Side-chain swaps in a minibinder against a Salinispora tail terminator

The starting design is a helical minibinder of 91 residues, modelled with its first and fourth helices lying against a tail terminator protein from Salinispora. All structures here are computer models, and all effects on binding are predicted from their interfaces rather than measured.

Target sequence: MNLTDVMRDIAARLATIDDSWSVYPYPPGTVSAPAAVVSYPDTYTYDATYGRGSDELTLTVALVAGRVHDDSTRDQLSTWLAGTGDTSVKAGLEADEGNYTAFDSIHVAGVEFDTTTIGSNTHMVALVEVRIAGQGGQ

Starting binder sequence: SPYNQMMGVFKMMMEYAKEAFPDYPDIKKEALERLEEMKKDYESNEDRESKKTAEKYLEQIRELMSEKMKQIGESTDLVNDLMEIFKENIN

Co-folded model of the target and the binder:
């Protein structure tokens, strides 16, 4: 799997899920909320399918919501993290499986919660764990 | 893990409490102190990796923050919605 192409394919799909956010295919110097940020992989596993030449990687998509107290922050997190719906990150990423050129399968495995500071404001962040599998040795 | 997710939840709710009570410094201070005590209690809980334990602490956070929002005459809707988001995503 080509890492840059994987990250770009994920970002391209995220950009079609919600038209209200900025999507970054890799961590930018400055984030404009609301945003989806595809982060570099935490792990890359060679031959994850028992000697069959399939590789697996796990990366994080950071969903940067509005300010902690904005009403829109609740709506953003709720709709992004739902298991179904037009703006669901899990549903949107997984439903496009088979249409990605950079990898074969995608699974949204879970979410962790965080905050970040942008300028003088604190924002809520959902850290979405995404597991990717595809052709090894590419 | 439920433990890592709950540590993030405590972080979010402490930031929320810092911003939720701009005109009520005593209420803010109490909310933050009780959240920190809950976090420390959770960290020492032998079952802190279980989903059921995480859900018990989510309910405690909800009860605390709802109490404080009511004390200042504010809606509990945002607190309740955040708790539901967390509960649906703990695994």
């Amino acid at each position: 799997m080509n890492l840059t192409d994987v990250m770009r394919d994920i970002a391209a799909r995220l950009a079609t899920i919600d038209d209200s956010w900025s999507v970054y295919p890799y961590p930018p110097g400055t984030v404009s909320a609301p945003a989806a940020v595809v982060s570099y992989p935490d792990t890359y596993t060679y031959d994850a399918t028992y000697g069959r030449g399939s590789d697996e990687l796990t990366l994080t998509v950071a969903l940067v919501a509005g300010r902690v107290h904005d009403d829109s922050t609740r709506d953003q997190l709720s709709t992004w993290l739902a298991g179904t719906g037009d703006t669901s990150v899990k549903a949107g990423l997984e439903a496009d499986e088979g249409n990605y050129t950079a990898f074969d399968s995608i699974h949204v495995a879970g979410v962790e919660f965080d905050t970040t500071t942008i300028g003088s404001n604190t924002h809520m962040v959902a850290l979405v764990e995404v597991r990717i599998a595809g052709q090894g040795g590419q | 893990s439920p433990y890592n997710q709950m540590m993030g939840v405590f972080k979010m709710m402490m930031e929320y409490a810092k911003e939720a009570f701009p005109d009520y410094p005593d209420i803010k201070k109490e909310a933050l102190e009780r959240l920190e005590e809950m976090k420390k209690d959770y960290e020492s809980n032998e079952d802190r990796e279980s989903k059921k334990t995480a859900e018990k602490y989510l309910e405690q956070i909800r009860e605390l923050m709802s109490e404080k929002m009511k004390q200042i005459g504010e809606s509990t809707d945002l607190v309740n919605d955040l708790m539901e988001i967390f509960k649906e995503n703990i695994n």

Helix 1 of the binder runs along a strand of the target. Its Gln5 hydrogen-bonds to the backbone of target Val111, and its Lys11 forms a salt bridge with target Asp114. Binder Val9 and Met12 rest on target Phe113, with Met12 also reaching Thr115 and Met124. Farther along, binder Glu15 lies against target Thr115 and Thr122, while binder Tyr16, Glu19 and Ala20 meet the target loop carrying Val68 and His69.

On helix 4, Leu78 and Asp81 touch target Arg74, the aspartate through a salt bridge. Binder Leu82 meets target Met124, Ile85 meets target Leu77 and Ser78, Phe86 meets target Phe113, and Asn89 meets target Val111. Each variant is made from the best binder so far, called the working design, and is compared with it.

The L82V variant's predicted affinity sinks below that of the working design. Valine still touches target Met124, as leucine does, so no lost partner explains the result. It is shorter, however, and branches next to the backbone, which suits a helix less well. A looser fit or a less stable helix 4 may be the cost, and Leu82 stays.

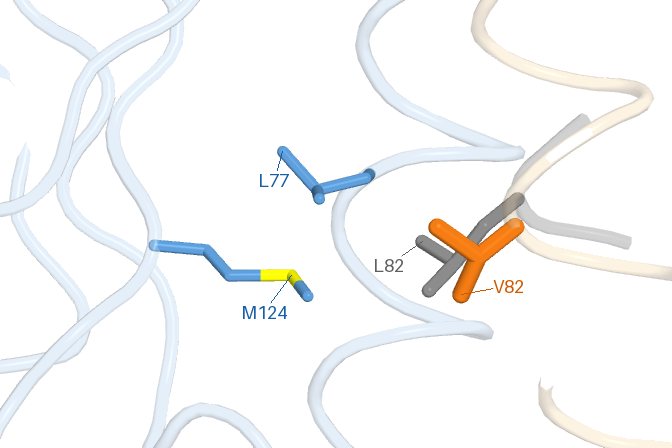
The L82V swap beside target Leu77 and Met124, with the old side chain in gray, the new one in orange and target residues in blue. Throughout, dashed lines are the polar contacts of just the one model drawn; the description keeps to bonds found in a majority of the models.

The calculations indicate that E15K with E19K strongly disfavors complex formation. In the working design, Glu15 lies against target Thr115 and Thr122, and Glu19 against target His69. The variant cannot be placed reliably on the target, so its contacts are unknown. Reversing two charges a turn apart may make this end of helix 1 a poor electrostatic match, though neither swap can be blamed alone. Both glutamates are kept.

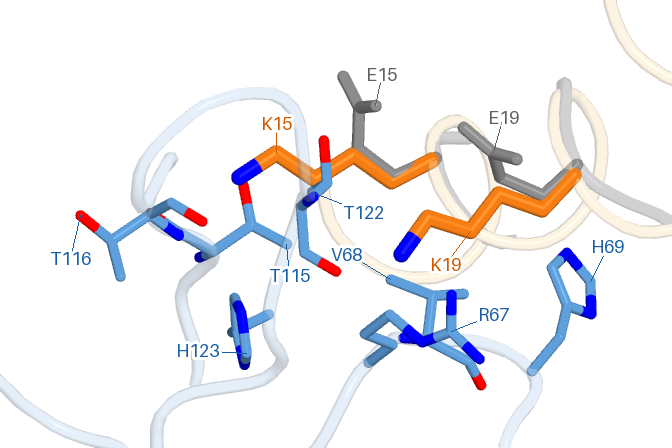
E15K and E19K laid onto the working design's pose, near target Val68, His69, Thr115 and Thr122.

Together, Q5V, E15T and E19T in the binding region are predicted to disfavor binding heavily. No dependable arrangement of the complex emerges. Valine cannot supply the side-chain hydrogen bond that Gln5 makes to target Val111, and the threonines lack the reach and charge of the glutamates. All three new residues also branch near the backbone and could weaken helix 1. The set is discarded.

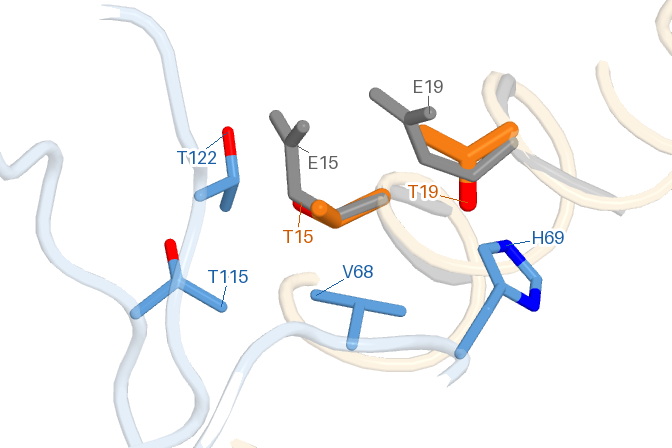
E15T and E19T superimposed on the working design's pose, with target Val68, His69, Thr115 and Thr122.

According to the prediction, the Q5N variant binds worse than the working design. Asparagine keeps the hydrogen bond to the backbone of target Val111, and neighboring binder Asn4 even gains a hydrogen bond and packing with target Glu112. These contacts do not explain the decline. Perhaps an amide on a shorter stem reaches the strand only with poorer geometry. Gln5 remains.

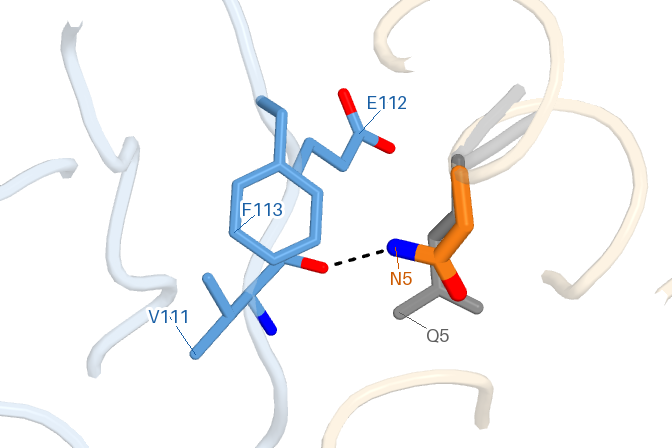
Q5N alongside target Val111, Glu112 and Phe113.

For the variant combining N4D and I85Y, the computed strength of binding shrinks sharply. Binder Asn4 only grazes target Glu112, whereas Ile85 sits against Leu77 and Ser78 on a target helix. A bulky tyrosine could crowd that helix, but the variant's position is too uncertain to show this, and the added charge at position 4 may also matter. Neither swap is retained.

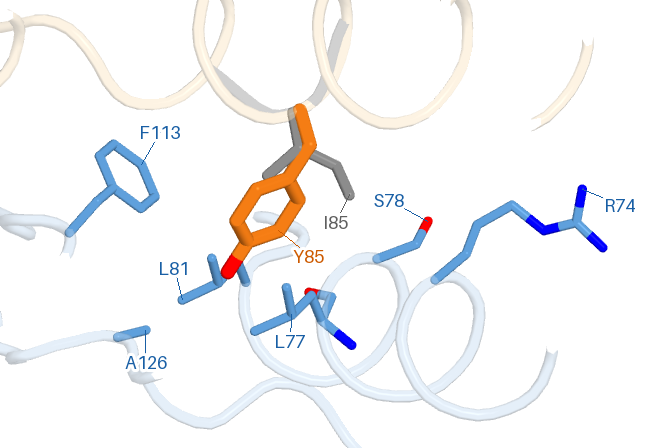
I85Y laid onto the working design's pose, among target Arg74, Leu77, Ser78, Leu81 and Phe113.

With Y16W and F86Y, the expected affinity falls below that of the working design. Tryptophan still leans on target Val68 and His69, but the backbone hydrogen bond between position 16 and His69 disappears, as does binder Glu19's contact with that histidine. Tyr86 stays on target Phe113 while bringing a hydroxyl to a nonpolar contact. Either a disturbed fit at the loop or a poorly accommodated hydroxyl could be responsible, and both swaps are dropped.

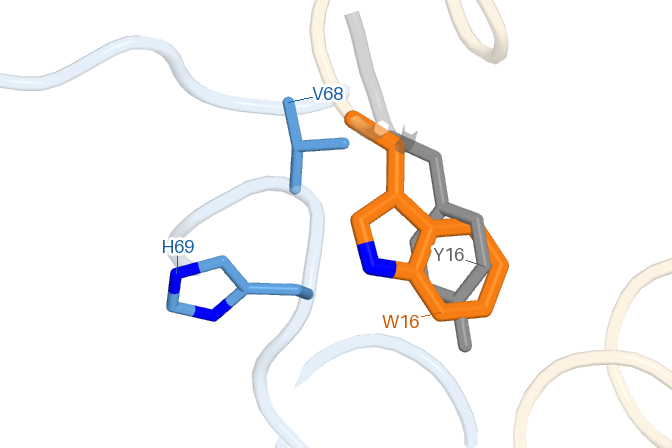
Y16W next to target Val68 and His69.

In the calculations, G8A, V9Y and D77A together greatly disfavor complex formation. Before the swaps, Val9 rests on target Phe113, Gly8 just brushes the same ring, and binder Asp77 has only marginal contact with target Arg74. Afterward the model finds no convincing placement. Extra bulk at positions 8 and 9 might hold helix 1 off the strand, and removing an acid near the arginine might add to the loss. The working design is unchanged.

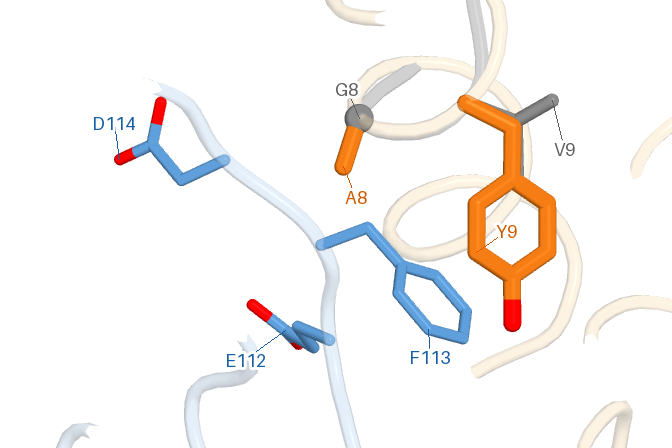
G8A and V9Y superimposed on the working design's pose, beside target Glu112, Phe113 and Asp114.

N89F, near the end of helix 4, is predicted to disfavor binding. Where asparagine touches target Val111, phenylalanine spreads across target Leu81, Val111 and Phe113, seemingly a good hydrophobic match. Yet binder Ile85, a turn away, loses its contact with target Leu77. The ring may gain its place at the expense of neighboring packing, so more contacts at one position need not mean a better interface. Asn89 stays.

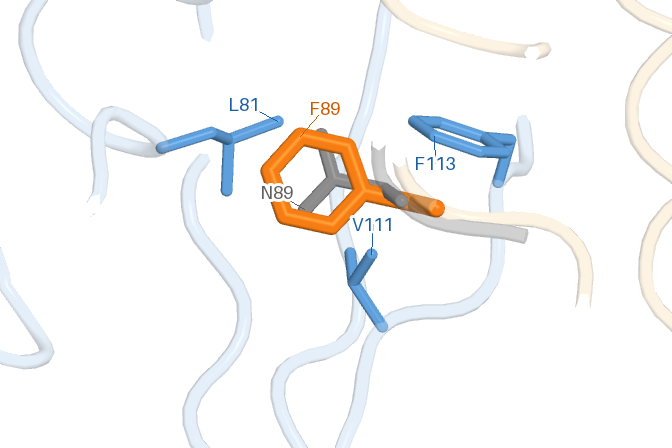
N89F with target Leu81, Val111 and Phe113.

By prediction, the Q60K variant binds about as well as the working design. Position 60 is on helix 3, where neither side chain has lasting contact with the target. Binder Tyr16 stops packing against target His69 without evident cost, which suggests that this packing contributes little. The swap is not adopted.

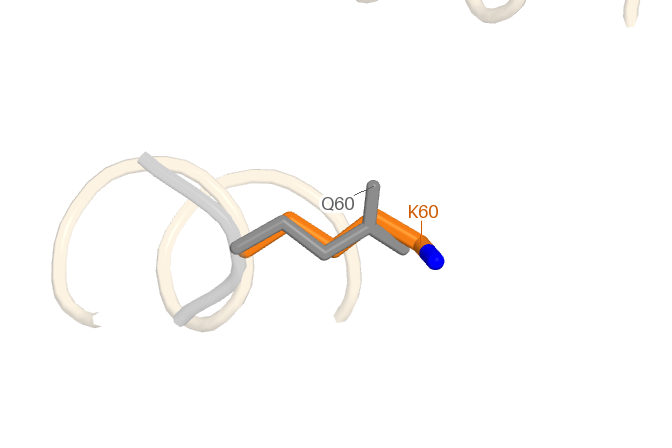
Q60K, with no target residue near enough to be drawn.

For the P2S variant, the modelled strength of binding grows. Neither proline nor serine engages the target steadily, so the contacts offer no explanation. Serine may change how the beginning of helix 1 settles, since it frees the backbone and can form local hydrogen bonds. P2S becomes part of the working design.

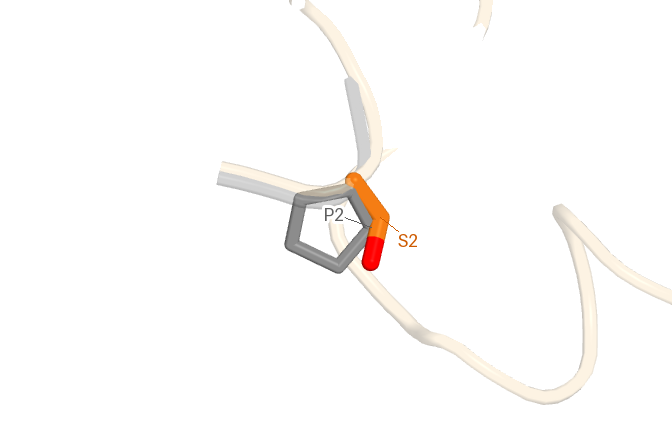
P2S, with no target residue within drawing range.

The predicted affinity of the variant carrying E19Q, L78T and D81E rises above that of the working design. Gln19 hydrogen-bonds to target His69 and touches Val68, where glutamate simply lay against the histidine. Thr78 keeps leucine's contact with target Arg74 and adds a hydrogen bond to it. Glu81 preserves the salt bridge to that arginine, though without aspartate's packing. A polar partner plausibly suits the arginine better than leucine does, but this comparison cannot divide the credit. All three swaps are carried forward.

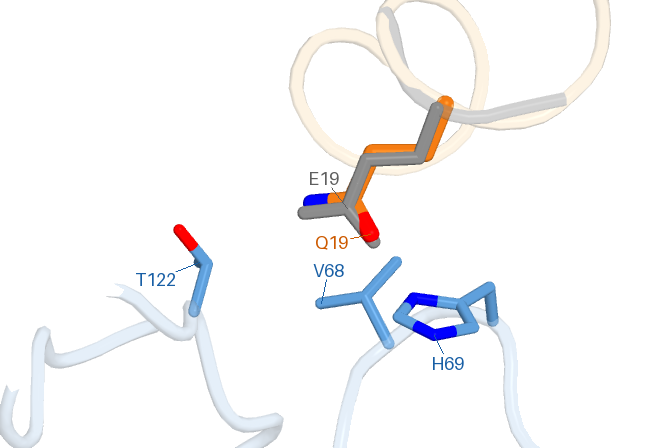
E19Q near target Val68, His69 and Thr122.

The calculations indicate that Q19E, which restores the original residue, favors complex formation. Glu19 gives up the hydrogen bond to target His69 and lies against both Val68 and His69. Since the two side chains are nearly the same size, the negative charge may be worth more here than that bond. The result also implies that the preceding gain came from the swaps on helix 4. Glu19 rejoins the working design.

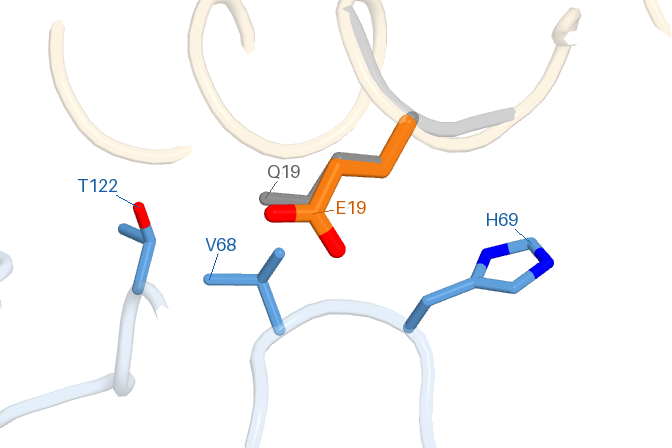
Q19E near target Val68, His69 and Thr122.

E81D, another reversion, has a roughly neutral influence on predicted binding. Both acids form a salt bridge with target Arg74. Aspartate also packs against the arginine and avoids glutamate's close approach to the like-charged target Asp75, yet gains no clear advantage. Side-chain length seems to matter little here, which points to L78T as the likelier source of the earlier gain. The working design keeps Glu81.

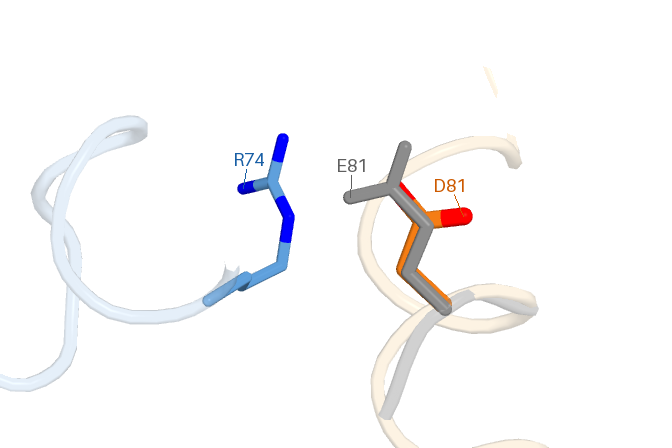
E81D beside target Arg74.

According to the prediction, the variant with E15K, T78V and N89D binds far worse than the working design. Its bound position is unresolved, so only the old contacts offer clues. Valine lacks the hydroxyl with which Thr78 can bond to target Arg74, and aspartate puts a charge where Asn89 now touches target Phe113. Lysine again reverses the charge facing target Thr115 and Thr122. Each variant replacing Glu15 has fared very poorly, though always in company with other swaps. None of these is kept.

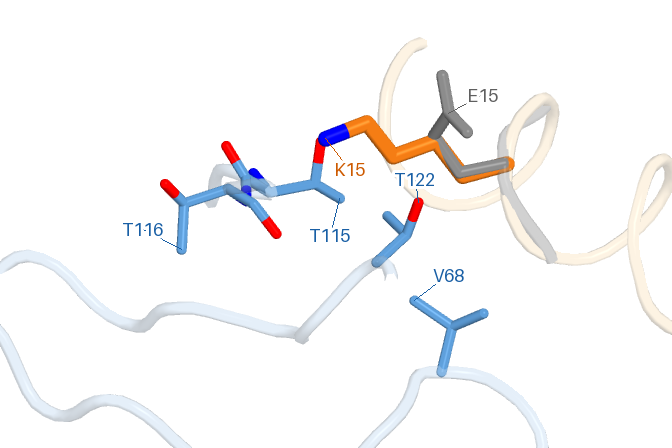
E15K laid onto the working design's pose, with target Val68, Thr115, Thr116 and Thr122.

For the variant pairing D47K with T78Q, the computed strength of binding increases. Binder position 47 lies in a loop and has no steady contact with the target before or after. Gln78 rests against target Arg74 without threonine's hydrogen bond, so that bond appears dispensable, and the contacts leave the gain unexplained. Glutamine may help by remaining polar while suiting a helix better, or Lys47 may act indirectly through its charge. Both swaps enter the working design.

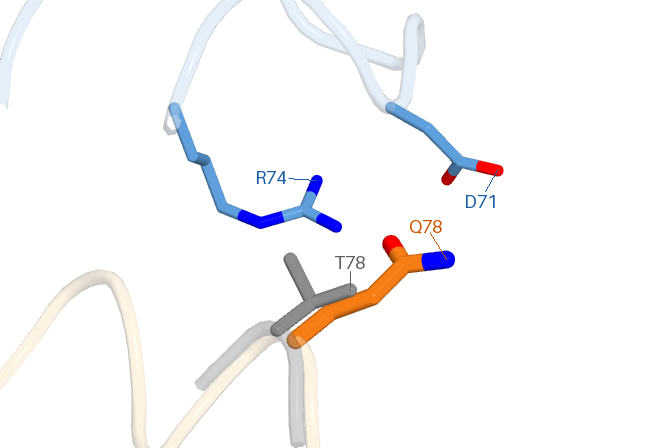
T78Q with target Asp71 and Arg74.

The K11P variant's predicted affinity sinks far below that of the working design. Lys11 lies against target Asp114 and forms a salt bridge with it, while proline holds no contact with the target. Binder Glu15 also loses touch with target Thr115. Proline lacks the backbone NH that a helix needs for hydrogen bonding, so it probably distorts helix 1 as well as removing the charge pair. Lys11 stays.

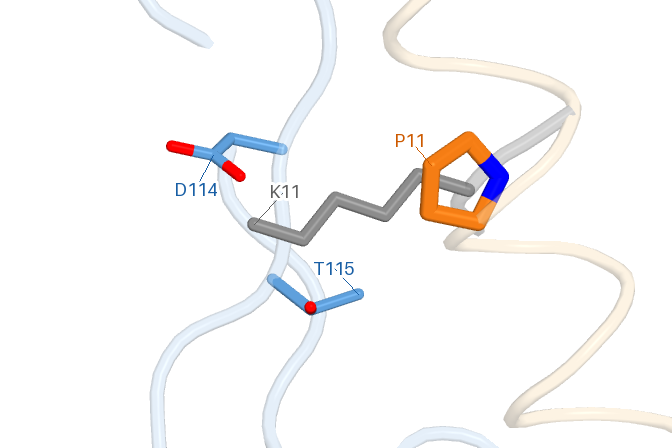
K11P beside target Asp114 and Thr115.

The best design overall carries P2S, D47K, L78Q and D81E relative to the start. It is predicted to bind far better than the starting design, and its interface is modelled with confidence.

Final binder sequence: SSYNQMMGVFKMMMEYAKEAFPDYPDIKKEALERLEEMKKDYESNEKRESKKTAEKYLEQIRELMSEKMKQIGESTDQVNELMEIFKENIN

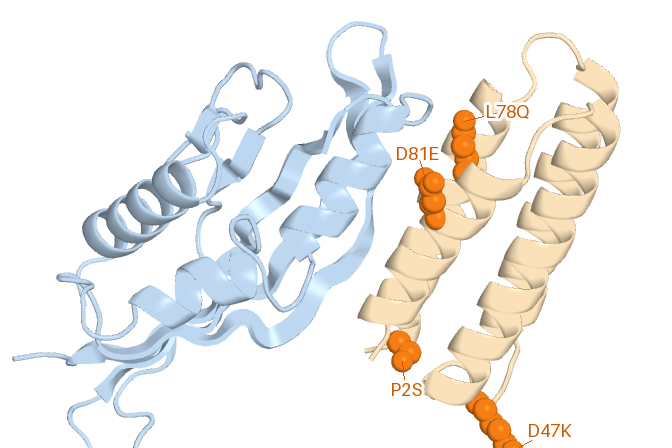
The whole final complex, with the target in pale blue, the binder in pale orange and the side chains that differ from the start as orange spheres.

Against this target, the predictions favor a closely fitted nonpolar center, with binder Val9, Met12, Leu82 and Phe86 covering target Phe113 and Met124, and binder Ile85 against the target helix. Around it they favor polar side chains: glutamine at binder position 5 for the backbone of target Val111, lysine at 11 for target Asp114, glutamate at 19 for the Val68 and His69 loop, and, less certainly, glutamate at 15 for Thr115 and Thr122. Target Arg74 appears best served by either acid at position 81 and a neutral polar residue at 78. Ser2, and possibly Lys47, help without steady contact.

The predictions disfavor proline at position 11 within helix 1, the shorter side chains tried at 5 and 82, and phenylalanine in place of Asn89. On the weaker evidence of combined swaps, they also argue against lysine or threonine at 15 and 19, and against larger aromatic side chains at 9, 16, 85 and 86.